# Nanobody substitutions against a GFA family protein

The target is a GFA family protein from Rhizobium rosettiformans.

Target sequence: MTKLSELQGVRRLRGGCMCGAVAYEITDRFLYAMNCHCSKCRRTTGSAFKPIAGVAVEDFAVTAGSEALFRHGDPEGIHDMHCRTCGSLIYSWIAENGSVKVHVPMGTLSDPPSMKPSMHIFVGSKASWYEILDDLPQFEEFPD

Starting nanobody, numbered sequentially along the chain: EVQLVESGGGLVQAGGSLRLSCVASGITIKKHSMAWYRQPPGNERDWVATIFFSVPDYADSVKGRFTVSRDNAKNTLYLQMNSLEPEDTATYYCWDLEYDIWGQGTLVTVSS

All structures and outcomes here come from computation, and none has been measured.

## The CDR2 tip and its neighbours

Does F52W make predicted binding drop? Yes, it drops. In the starting binder, F52 in CDR2 rests against the target's Y32, M119 and F142. With tryptophan, the complex has no reliable modelled pose. The larger ring may fit poorly in this version of the interface.

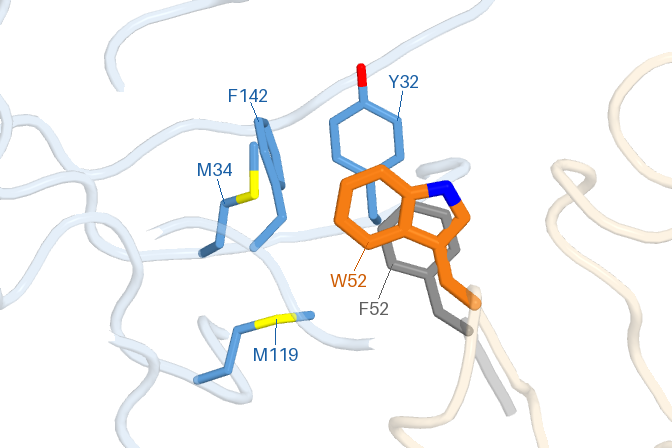
F52W near the target's Y32, M34, M119 and F142, with the old side chain gray, the new one orange and target residues blue. Each close-up shows one of several predicted models, with close polar atoms joined by dashes; the text counts only contacts that most of the models share.

Is S33T/D100L a predicted upgrade over the starting design? No, it is a downgrade. The binder's S33, in CDR1, hydrogen-bonds to the backbone of target L31, while its D100, in CDR3, forms a salt bridge with target R29. Threonine adds a branch and leucine removes the charge. The mutant's placement is uncertain, and either change could be responsible.

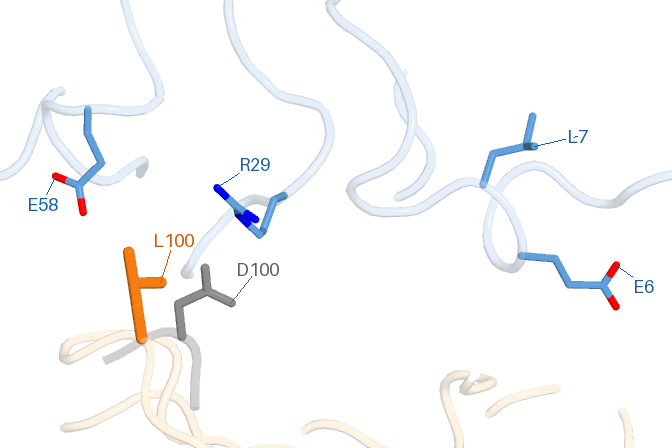
D100L with the target's E6, L7, R29 and E58.

Is S33N/S54P beneficial, detrimental or neutral for predicted binding? Detrimental. The binder's S54, in CDR2, hydrogen-bonds to the backbone of D144, the target's C-terminal residue. Proline has neither a hydroxyl nor a backbone NH to offer, and asparagine may be too long to reproduce the binder's S33 bond. Without a dependable pose, both explanations remain tentative.

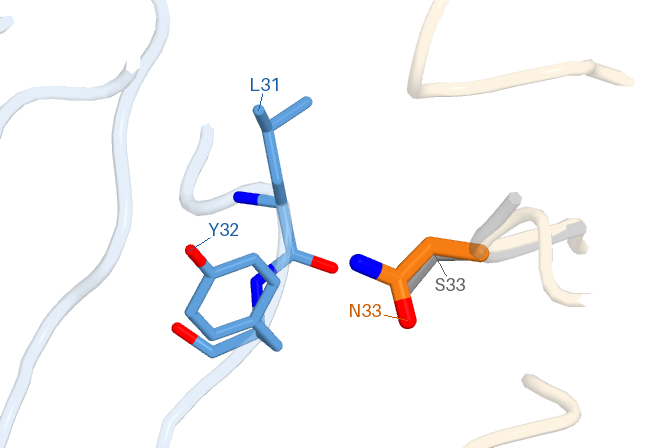
S33N beside the target's L31 and Y32, with the mutant laid onto the earlier design's pose.

Is S54R likely to gain or lose affinity? It is predicted to lose affinity. Arginine might seem a natural partner for the target's acidic D144, yet no convincing complex emerges. Serine meets that residue through its backbone, an arrangement that may leave little room for a long side chain.

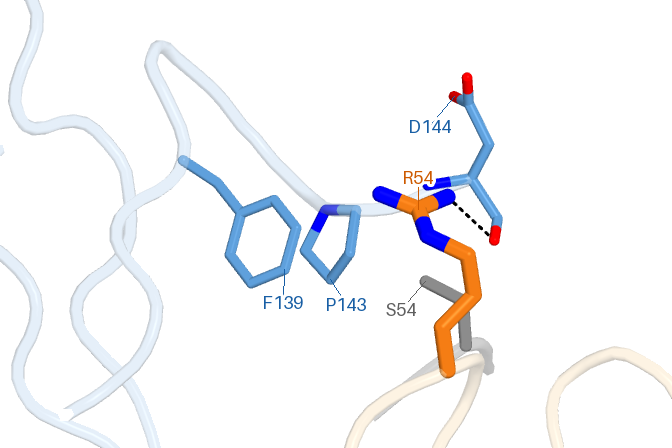
S54R with the target's F139, P143 and D144.

## The target's C-terminus and R29

Does predicted binding fall with F53K/W95D? No, it climbs sharply. In CDR3, the binder's W95 only leaned on target R29, whereas aspartate forms a salt bridge with it. In CDR2, lysine gives up phenylalanine's contact with target F142 but stays against P143 and D144, where a positive charge plausibly suits the acidic chain end.

The pose also shifts. The binder's framework residues R45 and W47 reach target G9 and S114, respectively, while its F52 leaves target M119. Neither substitution can take sole credit, and both are carried forward.

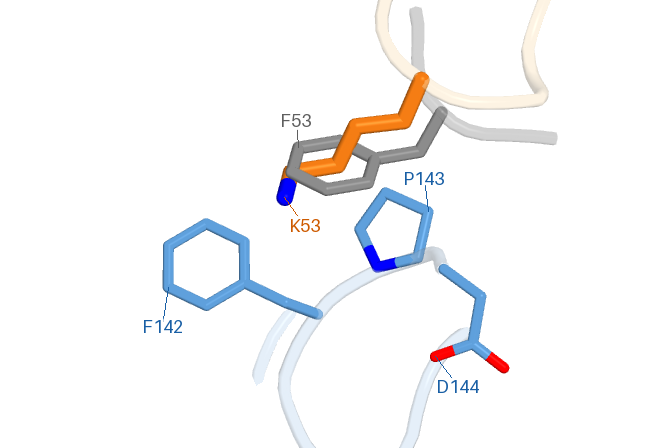
F53K with the target's F142, P143 and D144.

Does K53T/S54E improve on the best design so far? No, it is a large predicted downgrade. The binder's K53 and S54 both contact target D144. This mutant removes a positive charge there and adds a negative one, so repulsion is a reasonable guess, although the pose is too uncertain to confirm it.

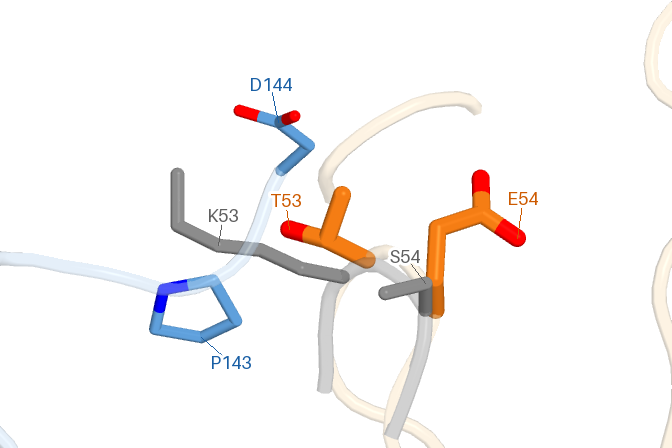
K53T/S54E near the target's P143 and D144, laid onto the earlier design's pose.

Would you call F52W/D100S beneficial, detrimental or neutral? Beneficial, by prediction. The binder's W52 keeps the contacts phenylalanine now makes with target Y32, M34 and P143, and extends to M119 and F142. Its S100 trades the salt bridge with target R29 for a hydrogen bond to E58, and its framework W102 gains contact with target V10.

F52W alone hurt the starting design, so its effect may depend on the shifted pose or on D100S. Both substitutions are kept.

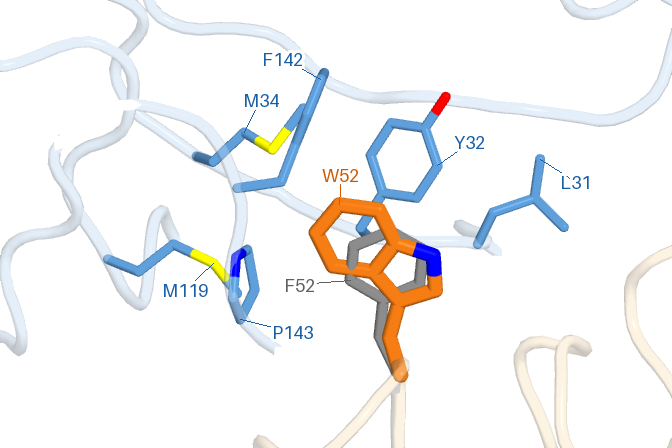
F52W among the target's L31, Y32, M34, M119, F142 and P143.

Should S54R/E98A gain or lose affinity? It is expected to lose a great deal. The binder's E98, in CDR3, lies against target L31 and forms a salt bridge with K101, which alanine cannot do. No reliable pose is found. Since S54R was harmful by itself earlier, this result says little about the value of that bridge.

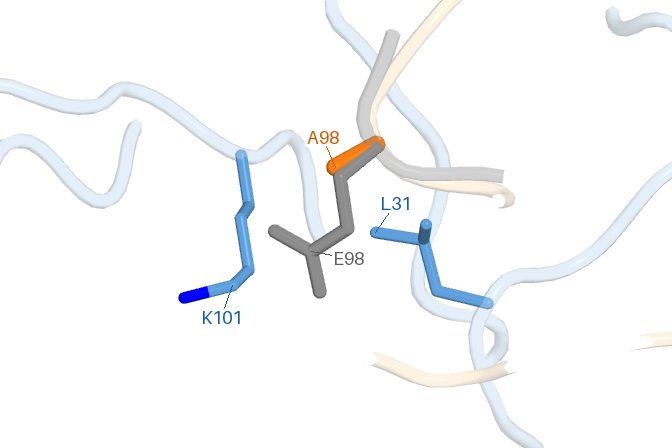
E98A with the target's L31 and K101.

## The flanks of CDR2 and the base of CDR3

Does D57S weaken predicted binding? No, it strengthens it. The binder's D57, in CDR2, sits against target S118 without a hydrogen bond, and serine forms one. A small neutral hydroxyl probably suits this spot better than a carboxylate, which is costly to shield from water. The gain comes even though the binder's S100 loses its bond to target E58. D57S joins the best design so far.

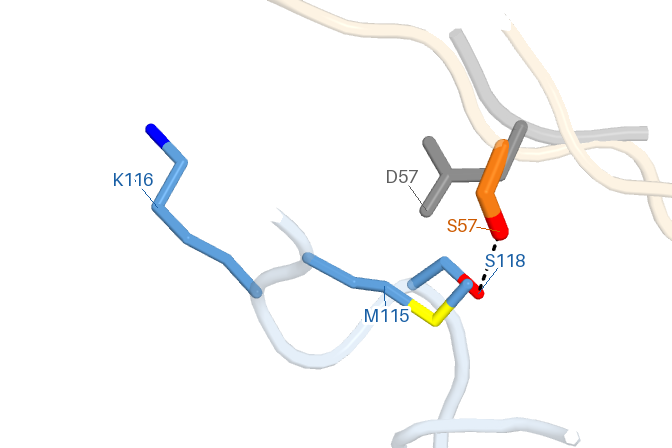
D57S with the target's M115, K116 and S118.

Is T50K/P56G an upgrade in predicted binding? No, it is a steep downgrade. Like the binder's T50, lysine touches target M115, and it adds a hydrogen bond to the backbone of F30. Glycine loses proline's faint contact with target S118 and probably loosens CDR2.

Elsewhere, the binder's Y37, R45 and D96 lose hydrogen bonds to target D28, G9 and R29, respectively. New bonds from its L97 and S100 to target R29 apparently do not compensate.

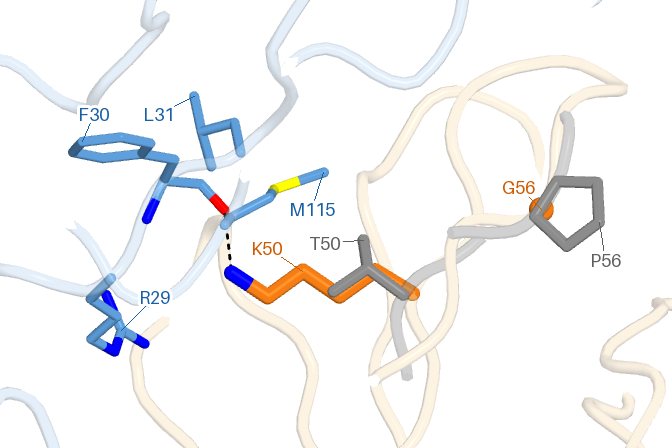
T50K/P56G with the target's R29, F30, L31 and M115.

Which describes K53A/D95W: beneficial, detrimental or neutral? It is predicted to be detrimental. Alanine still reaches target P143 but loses D144. Tryptophan lies against target V10 and R29, with no salt bridge. The binder's Y37, R45 and D96 again lose their hydrogen bonds, though its S100 gains one to target R29. The result supports the binder's K53 and D95 as a pair without separating their contributions.

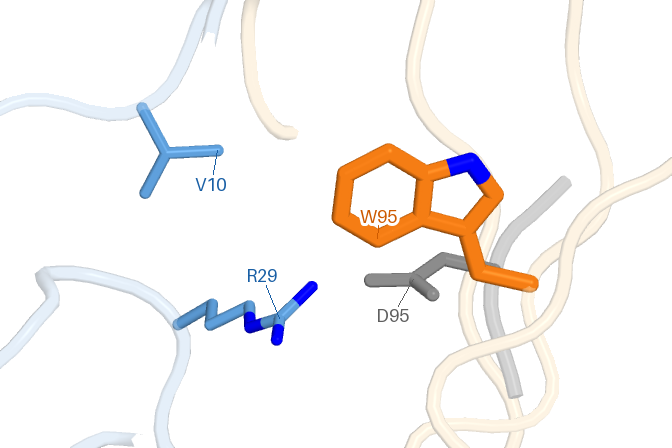
D95W with the target's V10 and R29.

## Around the target's R29 to Y32 stretch and S118

Is E98Q likely to gain or lose affinity? Neither, as predicted affinity stays about the same. Glutamine gives up the salt bridge to target K101 and settles against L31. The bridge therefore seems dispensable when a similarly sized polar residue takes over. The best design so far keeps E98.

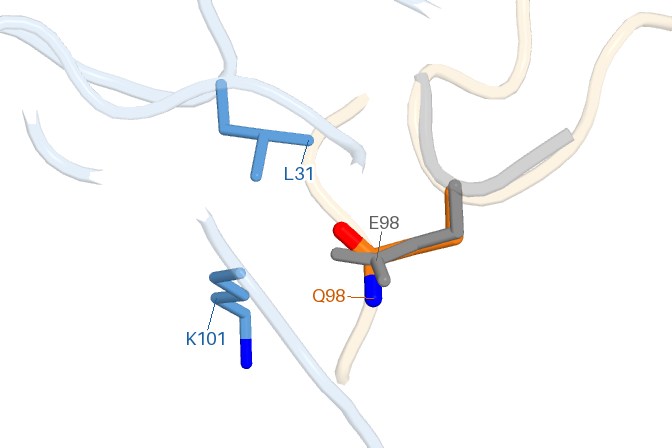
E98Q with the target's L31 and K101.

With S54N/V55G, does modelled binding drop? Yes, it drops steeply. The binder's V55, in CDR2, nestles against the target's nonpolar M119, F139 and P143, and glycine has no side chain to fill that space. Asparagine adds bulk next to target D144. Either could explain why the mutant finds no dependable pose.

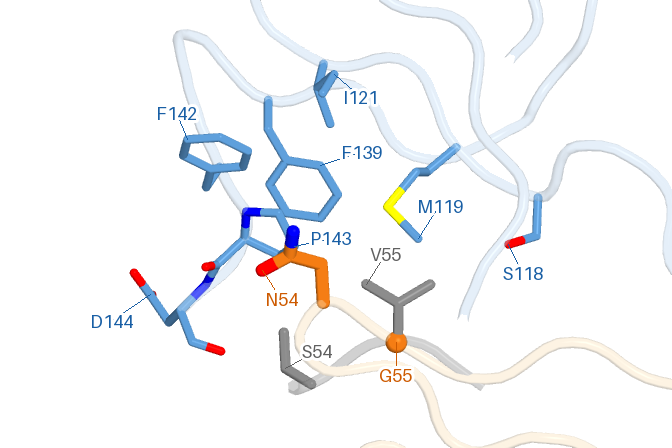
S54N/V55G near the target's M119, F139, P143 and D144, laid onto the earlier design's pose.

Is S54G/L97I a predicted upgrade over the best design so far? No, it is a sideways move and is not kept. Glycine loses the backbone bond to target D144. In CDR3, isoleucine retains leucine's contacts with target R29 and L31 and adds F30. The binder's S100 regains its bond to target E58, while its Y99 loses one to R29.

Gains may offset losses here. Glycine's tolerance also suggests that small size matters more at binder position 54 than the hydrogen bond does.

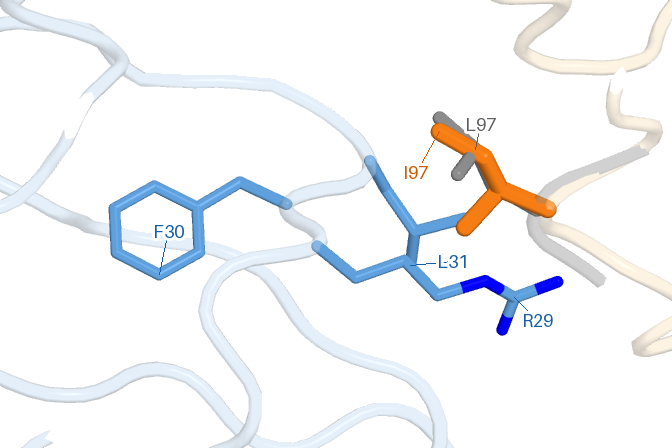
L97I with the target's R29, F30 and L31.

Is S33F best called beneficial, detrimental or neutral? Strongly detrimental, in the prediction. The ring touches target L31 and Y32 but cannot make serine's hydrogen bond to the L31 backbone. The binder's Y37, T50 and W52 lose contacts with target D28, M115 and Y32, respectively, despite new contacts at target R11 and P143. The bulky ring probably pushes the binder out of its fit.

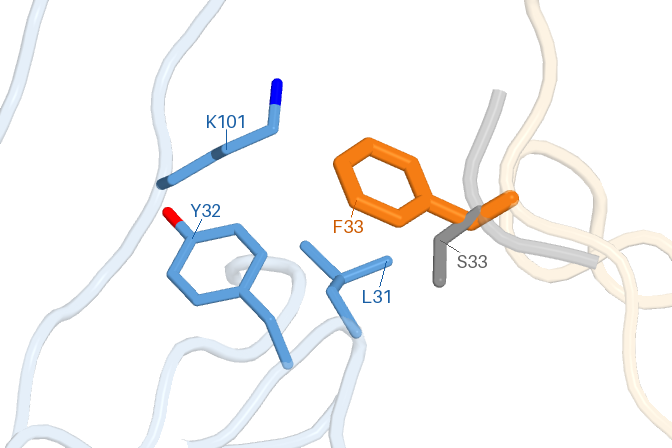
S33F with the target's L31, Y32 and K101.

Would Y99L gain or lose affinity? Predicted affinity roughly holds. The binder's Y99, in CDR3, bonds to target R29 through its backbone, and leucine makes no lasting contact. The binder's Y37 and D96 also lose hydrogen bonds, while its S100 gains one to target R29. The contacts do not readily explain so little change. Y99 stays.

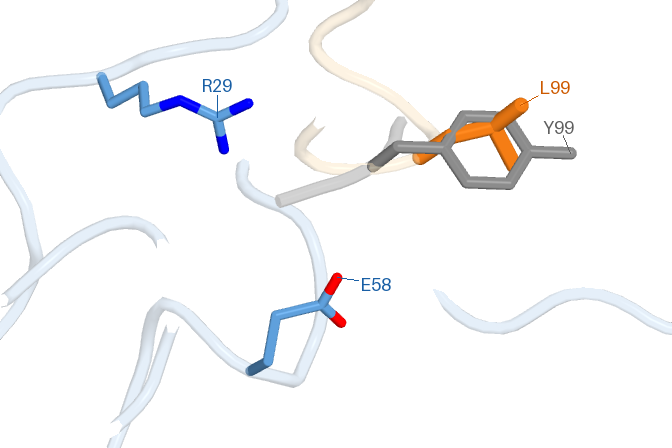
Y99L with the target's R29 and E58.

Does predicted binding decline with S57R/D95E? Yes, and by a wide margin, with no trustworthy pose. Arginine replaces the small serine bonded to target S118 and brings a positive charge near target K116. Glutamate keeps the charge that pairs with target R29 but extends its reach. Crowding, repulsion or altered bridge geometry could each contribute.

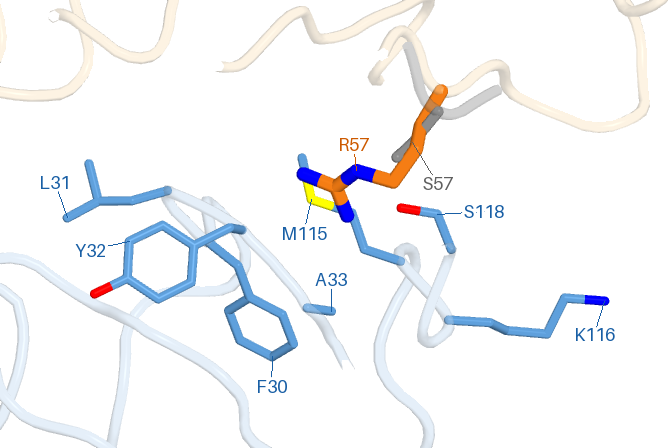
S57R with the target's F30, L31, Y32, M115, K116 and S118.

## What this target wants from a binder

The best design overall carries F52W/F53K/D57S/W95D/D100S. It has a confidently modelled interface and is predicted to bind far better than the start.

Final sequence: EVQLVESGGGLVQAGGSLRLSCVASGITIKKHSMAWYRQPPGNERDWVATIWKSVPSYADSVKGRFTVSRDNAKNTLYLQMNSLEPEDTATYYCDDLEYSIWGQGTLVTVSS

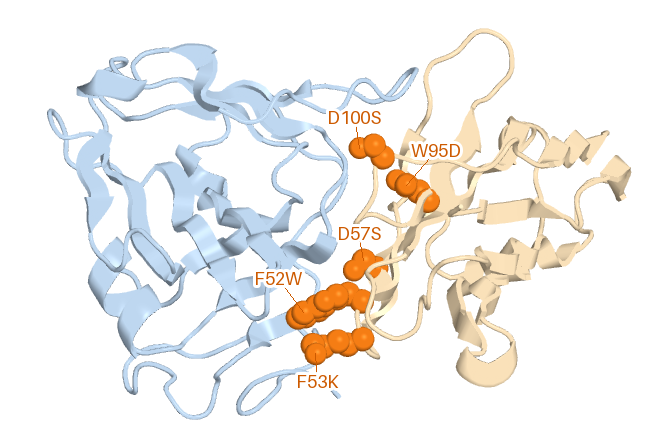
The final complex, with the target pale blue, the binder pale orange and side chains that differ from the start as orange spheres.

The predictions favor aspartate at binder position 95, facing target R29, together with lysine at 53, beside target P143 and D144. In that setting they favor tryptophan at binder position 52, paired with serine at 100. The binder's W52 and V55 cover the nonpolar surface around target M119 and P143, and its framework Y37, R45, W47, D60 and W102 extend the interface.

Small side chains are favored where the fit appears close: serine at binder position 33 for the target's L31 backbone, serine or perhaps glycine at 54 by target D144, and serine at 57 for target S118. Binder positions 97 to 99 appear more tolerant, accepting isoleucine, glutamine and leucine, respectively.

The predictions argue against bulk at binder positions 33 and 54. Less certainly, since they were tried only in pairs, they also argue against long basic residues at 50 or 57, glycine at 55 or 56, and replacing the aspartate at 95.